# Designing a nanobody against a family 2 glycosyl transferase

The target is a family 2 glycosyl transferase from Hyphomicrobiales: MVTFLFFTRNDSAALAHSLVPLVHDAVEGHVSEVVVADSGSTDSTADLADAAGCRMVQLPETSLRDVVAGARADWIVVLEPGARLAEGWHNAVMDHVMRPESAAACFRPARKGGWFARIFRSVAARRGPLARGLVIARAQALANLSANARSGEDLIRGLALKVLDAEIEPAPKD

The starting nanobody, numbered sequentially along its chain, is: QVQLQESGGGLVQAGGSLRLSCAASGNIRSIVLTGWYRQAPGKEREFVAAISSDGITDYADSVKGRFTISRDNAKNTVYLQMNSLKPEDTAVYYCASGFNNYWGQGTQVTVSS

Predicted starting complex, target first:
């Protein structure tokens, strides 16, 4: 089981897009909790997270370090609001966490028709590795955080990432 | 205490249609994430469809194109319209809400050849 972590600000629709398939994963026993670290949303983001049964925290009132330290699972999966993992992601993650090196990892971009592959490659280059998600041990995340860290990009800074054999669909664009 | 109640199950011939309802009652604030699941005899429970309060949906591949999930927020009710039913759709259908493990009692759907 893993802790999912989302960083949100006015992301109600995007968050809902990510949460819908995660309910199935939680019923299958793959999700320990969903944490929503919110940075002052004024839309329905907080209401959605609370009503869905996510653990809602407010940044900066709760520090990012405390959010990570309080994670229920030993492994954290960070997704952008709107991203979705393809079927089988849990097996790829579990195979990875069973390895002794405990390396940080990301997912493989979804391989659809030619136009999607081209679009995703361009988006991934511009948005960095967080578009592919982040799989990281709680202990490693704590070790990597700077005192002023506020986002998943701060968790991933300076890490070499293994690419897992599971696909991610990036957050939808307008 | 929250309760979910499924209704609309029954016996139908292959190719037929049924509409299931999941009504919420009690202290539930709203049905913001609702899923339909089914369990055939001797099998594990499987995902069918889910919907958010904003109308975002997801479907199992086995029902995509045949089943439609929808909601009526005023009635705190989620619907599953099942078309082009097949014998392999025979199961007890359950609704469940969010990550909080609120489940209904189930409704039997039987599709005859």
């Amino acid at each position: 089981m893993v802790t999912f972590l989302f960083f949100t600000r006015n992301d109600s629709a995007a968050l809902a897009h990510s949460l819908v398939p995660l309910v199935h994963d939680a019923v299958e026993g793959h999700v320990s909790e969903v944490v929503v670290a919110d940075s002052g949303s004024t839309d329905s983001t907080a209401d959605l997270a609370d009503a869905a049964g996510c653990r809602m925290v407010q940044l900066p009132e709760t520090s990012l370090r405390d959010v990570v330290a309080g994670a229920r699972a030993d492994w954290i999966v960070v997704l952008e609001p709107g991203a979705r993992l393809a079927e089988g992601w849990h097996n790829a993650v579990m195979d990875h966490v069973m390895r002794p090196e405990s390396a940080a990892a990301c997912f493989r971009p979804a391989r659809k028709g030619g136009w999607f592959a081209r679009i995703f490659r361009s988006v991934a280059a511009r948005r960095g590795p967080l578009a592919r998600g982040l799989v990281i041990a709680r202990a490693q995340a704590l070790a990597n955080l700077s005192a002023n860290a506020r986002s998943g990009e701060d968790l991933i800074r300076g890490l070499a990432l293994k690419v897992l054999d599971a696909e991610i669909e990036p957050a939808p664009k307008d | 205490q929250v309760q979910l109640q499924e209704s609309g199950g029954g016996l139908v011939q292959a190719g037929g249609s049924l509409r299931l309802s999941c009504a919420a009652s009690g202290n539930i604030r709203s049905i913001v994430l609702t899923g339909w699941y089914r369990q055939a005899p001797g099998k594990e429970r499987e995902f069918v469809a889910a919907i958010s309060s904003d109308g975002i949906t997801d479907y199992a591949d086995s029902v995509k194109g045949r089943f439609t999930i929808s909601r009526d927020n005023a009635k705190n009710t989620v619907y599953l319209q099942m078309n082009s039913l097949k014998p392999e759709d025979t199961a007890v259908y359950y609704c469940a809400s969010g990550f909080n493990n609120y489940w209904g009692q189930g409704t039997q759907v039987t599709v005859s050849s």

All structures and binding outcomes here come from computation, and none has been measured.

## CDR2 and the base of CDR3

What does I56S do in the binder's CDR2? Predicted affinity rises, and this mutant becomes the reference. Ile56 lay against the target's Ala16, His17 and Val20, whereas serine hydrogen-bonds to His17. A small polar group may suit this histidine better than hydrocarbon does.

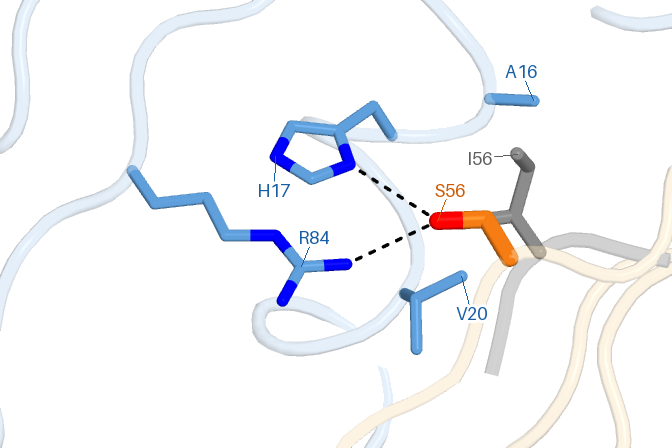
I56S near target Ala16, His17, Val20 and Arg84, with the old side chain gray, the new one orange and target residues blue. Throughout, dashed lines are the polar contacts of just the one model drawn; the text follows the consensus of the predictions, so the two can differ.

How does G98D fare in CDR3? It is predicted to weaken binding and is dropped. Gly98 only grazes the target's Val23 and Ala52, while aspartate rests on Ala52. The added contact may not repay placing a charge by nonpolar residues or losing glycine's backbone freedom.

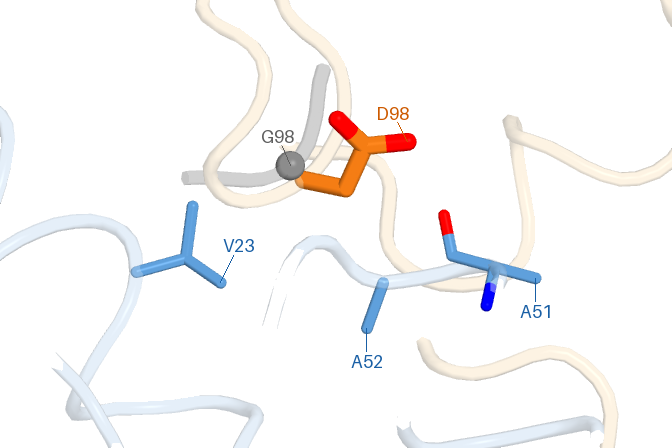
G98D beside target Val23, Ala51 and Ala52.

Back in CDR2, what comes of D54Y? Predicted affinity increases greatly, giving a new reference. Aspartate hardly reached the target's Ala13 and Ala16. Tyrosine covers both, along with Ser12, to which it also hydrogen-bonds, and the binder's Ser56 now settles against target His17. Small helix side chains plausibly leave room for a broad ring.

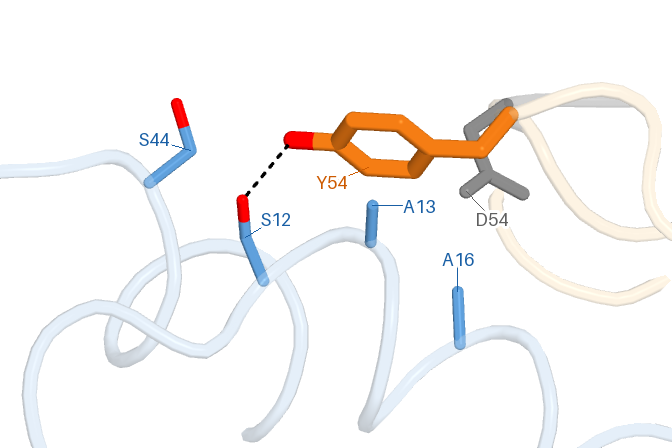
D54Y with target Ser12, Ala13, Ala16 and Ser44.

## CDR3 and its nonpolar patch

What if F99H exchanges one ring for another? The mutant is predicted to bind far more weakly, so Phe99 stays. Phenylalanine contacts the target's Leu19, Leu22, Val23, Ala26, Val34, Ala52, Gly53 and Cys54, and shares a backbone hydrogen bond with Ala52. Histidine keeps only Ala52 and Gly53, and bonds to the Ala51 backbone instead. Its polar ring seems poorly matched to this greasy patch.

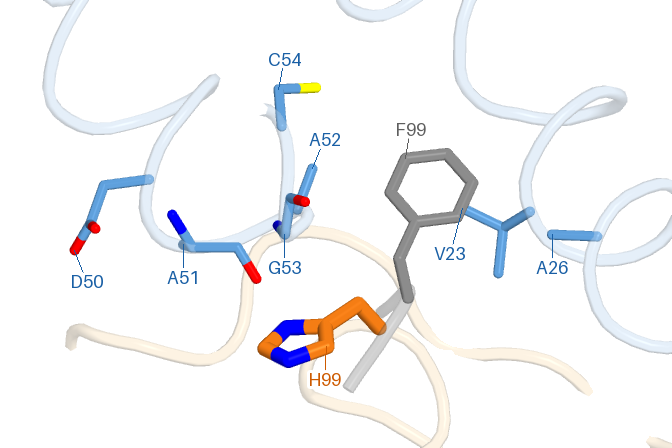
F99H among target Val23, Ala26 and Asp50 through Cys54.

How much can the single methyl group of G98A matter? Predicted affinity falls sharply, and glycine is kept. Like glycine, alanine just brushes target Val23 and Ala52, so local contacts do not explain the result. Elsewhere, some contacts form, while binder Ser56 loses its packing on target His17 and binder Trp103 leaves target Val27, suggesting a shifted pose.

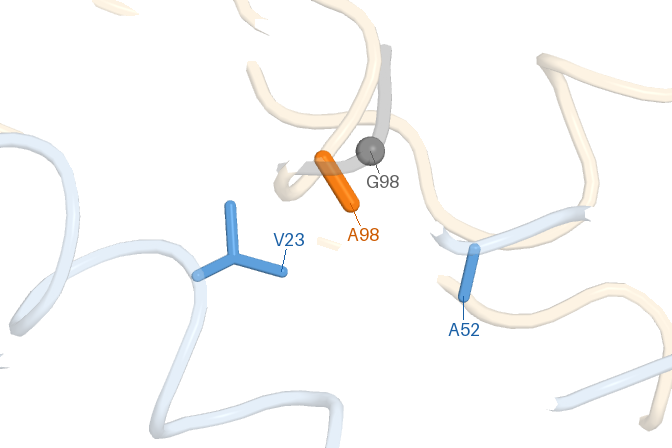
G98A next to target Val23 and Ala52.

## Across the CDR loops

What happens when S52F in CDR2 joins N100Q in CDR3? The pair is expected to reduce affinity severely and is discarded. The binder's Ser52 sat against target Ala16, while its Asn100 skimmed target Ala51, Ala52 and Gly53. The mutant has no reliable modelled pose. Phenylalanine might crowd the helix, but neither substitution can be singled out.

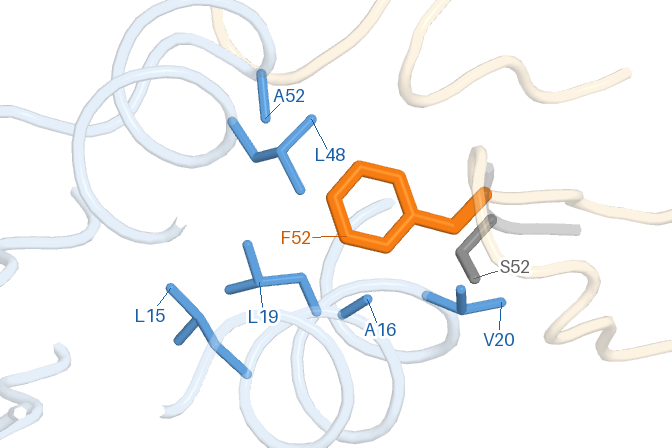
S52F near target Leu15, Ala16, Leu19, Val20, Leu48 and Ala52.

And L33G in CDR1 together with Y54L? Predicted affinity decreases steeply, leaving the reference unchanged. Binder Leu33 covered the target's Leu19, Val20, Val23 and Ala52, and binder Tyr54 covered Ser12, Ala13 and Ala16. No dependable pose emerges. Removing one side chain and shrinking the other probably sacrifices too much buried surface.

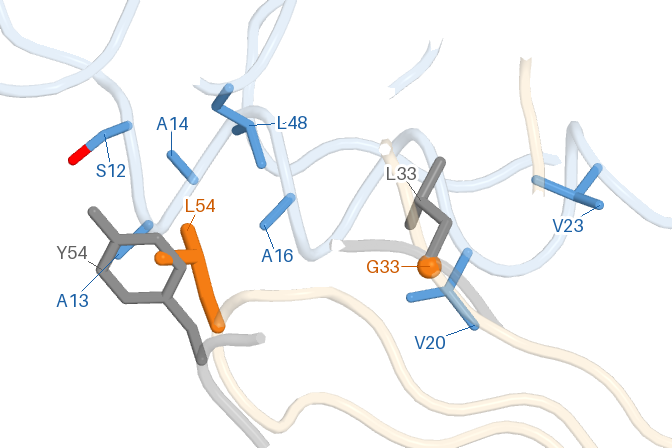
L33G and Y54L, overlaid on the earlier design's pose, with target Ser12, Ala13, Ala16, Val20, Val23 and Leu48.

Where does pairing Y54D with S56N lead? It is predicted to weaken binding greatly and is not kept. Aspartate loses the ring's packing and its hydrogen bond to target Ser12. In the reference, binder Ser56 bonds to target His17 and Arg84; asparagine keeps the His17 bond and adds contact with Ala16, but misses Arg84. Given the earlier D54Y result, losing the ring likely explains much of the decline.

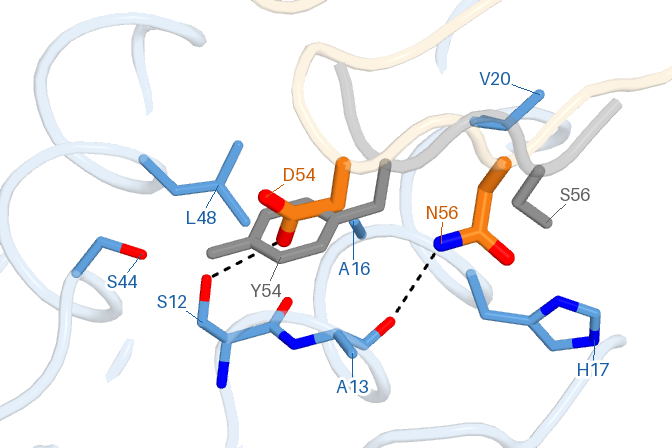
Y54D and S56N with target Ser12, Ala13, Ala16, His17 and Val20.

What about S52Y combined with F99L? Predicted affinity drops heavily, so both original residues remain. The model cannot place this mutant with any certainty. Tyrosine may be too large where binder Ser52 met target Ala16, or leucine may underfill the site of binder Phe99; the pair cannot separate these explanations.

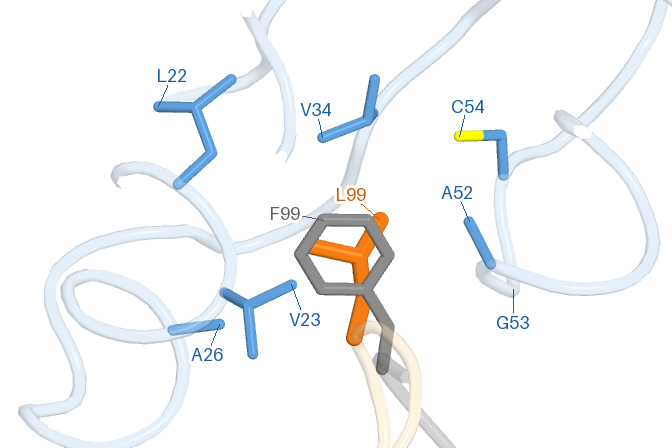
F99L among target Leu22, Val23, Ala26, Val34, Ala52, Gly53 and Cys54.

## CDR2 and CDR1 along the target's helices

What does a negative charge do in S56D? This mutant is predicted to bind more weakly and is set aside. Aspartate retains serine's packing and hydrogen bond with target His17 but loses the bond to Arg84. Although a carboxylate could pair with arginine, no such salt bridge appears, so the geometry may matter more than charge.

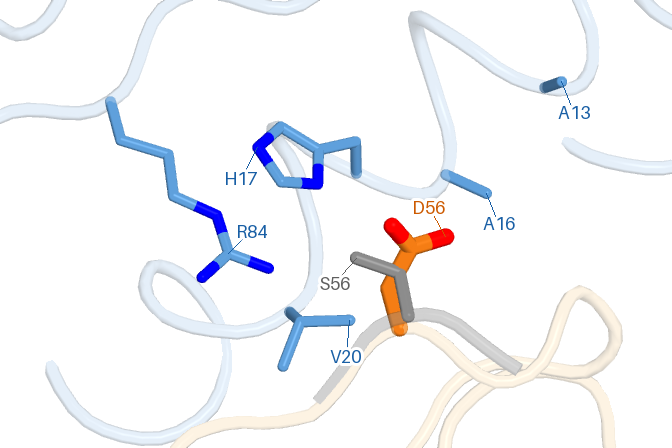
S56D beside target Ala13, Ala16, His17, Val20 and Arg84.

How do L33I and Y54F perform together? They are expected to enhance affinity, and both enter the reference. Isoleucine keeps the target's Leu19, Val20 and Val23 but releases Ala52. Phenylalanine gives up the Ser12 hydrogen bond, retains tyrosine's packing and reaches target Leu48. The binder's framework Tyr37 also gains contact with target His24. The hydroxyl therefore looks dispensable, though credit belongs to the pair.

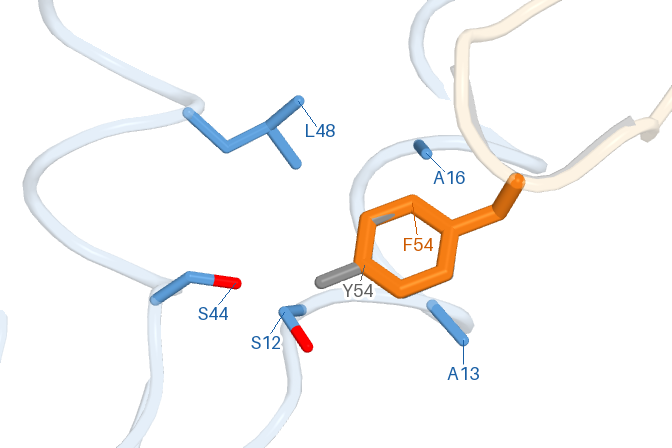
Y54F with target Ser12, Ala13, Ala16, Ser44 and Leu48.

## The aromatic positions and their neighbors

What does the larger ring of F99W bring? Predicted affinity falls, and phenylalanine stays. Tryptophan still touches target Val23, Ala26, Val34 and Ala52, but loses Leu19, Leu22, Gly53, Cys54 and the backbone hydrogen bond. Binder Trp103 also leaves target Val27. The bigger ring apparently cannot seat itself as well.

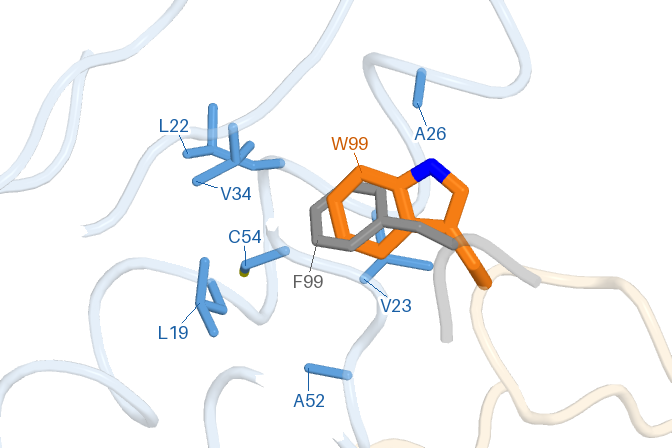
F99W among target Leu19, Leu22, Val23, Ala26, Val34, Ala52 and Cys54.

Suppose F54Y and S56I bring back earlier residues: what follows? Predicted affinity decreases markedly, and neither is retained. Tyrosine preserves the ring's packing and hydrogen-bonds to target Ser12 and Ser44. Isoleucine rests on target Ala16, His17 and Val20 but forfeits serine's bonds to His17 and Arg84. That loss fits the earlier I56S result, although tyrosine's share is unknown.

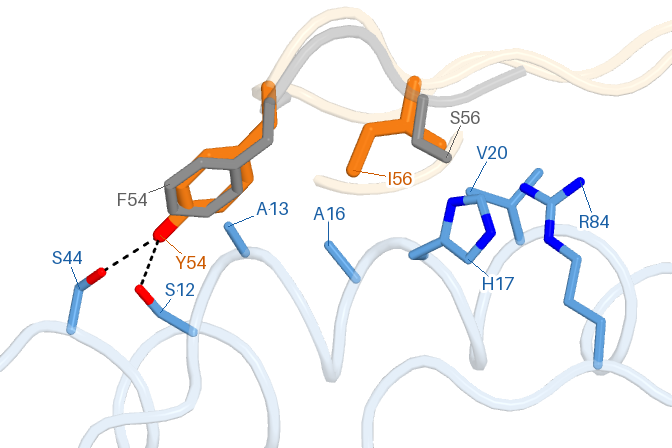
F54Y and S56I with target Ser12, Ala13, Ala16, His17, Val20, Ser44 and Arg84.

How does the binder respond to V32L with F99I? The pair is expected to reduce affinity substantially and is left behind. In CDR1, Leu32 keeps valine's contacts with target Leu48 and Ala51 but loses Ala52. In CDR3, Ile99 preserves the backbone bond yet no longer reaches target Leu19, Leu22 or Cys54. Both substitutions thin the nonpolar packing, and either could be responsible.

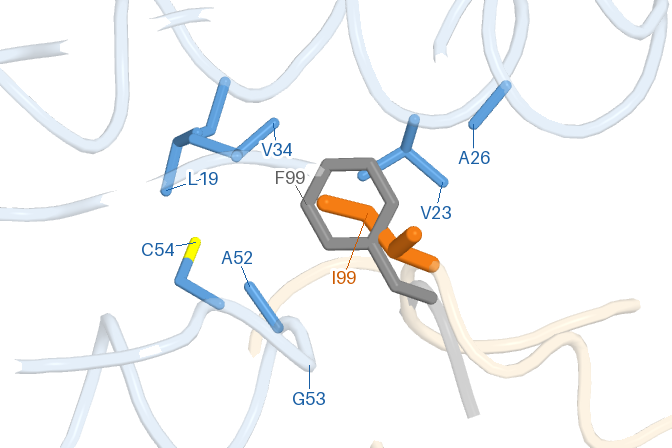
F99I near target Leu19, Val23, Ala26, Val34, Ala52, Gly53 and Cys54.

## The polar edge and the base of CDR3

What results from S56R with D58Q? The mutant is predicted to bind much more weakly and is not adopted. Binder Ser56 bonded to target His17 and Arg84, and binder Asp58 to target His24. With no trustworthy pose, the cause is uncertain, but placing an arginine near Arg84 while removing an acid could create repulsion.

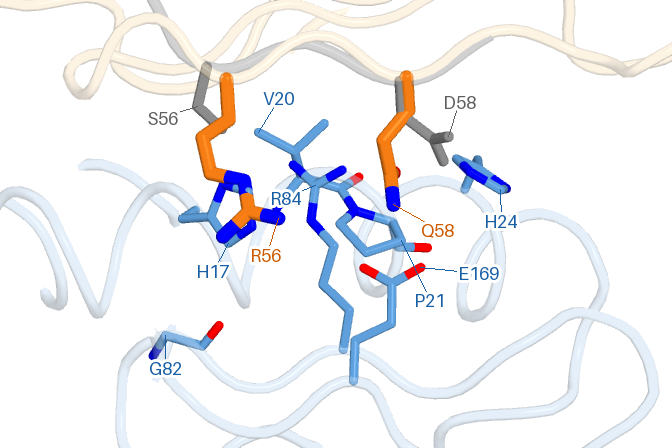
S56R and D58Q, overlaid on the earlier design's pose, with target His17, Val20, Pro21, His24 and Arg84.

What does a larger nonpolar side chain do in G98L? Predicted affinity falls a long way, so glycine remains. Leucine presses on target Val23, which glycine only grazed, but the binder's Val32, Tyr37 and Ser56 lose their respective contacts with target Ala52, His24 and Arg84. Since aspartate and alanine also lower predicted affinity, this position may need glycine's flexibility or lack of bulk.

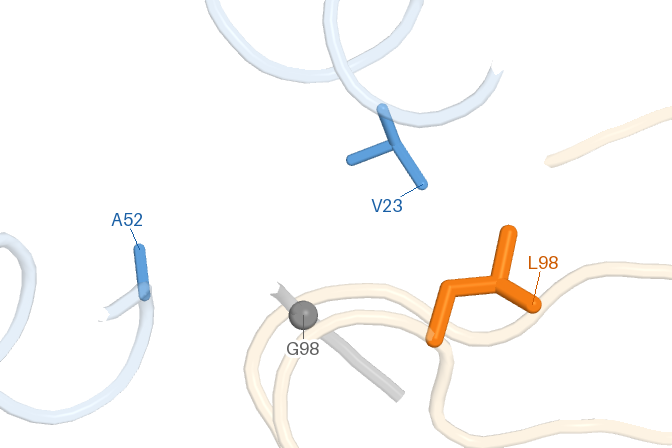
G98L beside target Val23 and Ala52.

## The whole interface

The best design carries L33I, D54F and I56S, and is predicted to bind far more tightly than the start, with a confidently modelled interface: QVQLQESGGGLVQAGGSLRLSCAASGNIRSIVITGWYRQAPGKEREFVAAISSFGSTDYADSVKGRFTISRDNAKNTVYLQMNSLKPEDTAVYYCASGFNNYWGQGTQVTVSS

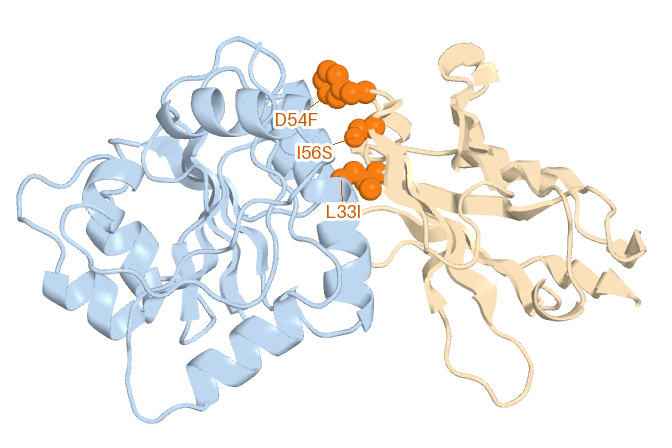
The final complex, with the target pale blue, the binder pale orange and side chains that differ from the start as orange spheres.

What, then, does this target want? The predictions favor a nonpolar center, with binder Phe99 against the patch around target Leu19, Val23 and Val34, and its backbone bonded to Ala52. Beside it, binder Val32 covers target Leu48, Ala51 and Ala52, while binder Ile33 covers Leu19, Val20 and Val23. They also favor an aromatic ring at binder position 54, over target Ser12, Ala13 and Ala16.

At the edge, the preferred residue at binder position 56 is a small, neutral serine that bonds to target His17 and Arg84. The backbone of binder Thr57 also bonds to Arg84, and binder Asp58 to His24. Framework Tyr37, Phe47 and Trp103, never varied here, cover target His24 and Val27.

The predictions argue against adding a side chain at binder position 98, replacing Phe99 with a polar or larger ring, and placing bulk or charge at 56. Aromatics at 52, aliphatic residues at 99 and glycine at 33 also look unfavorable, though they appear only alongside other substitutions.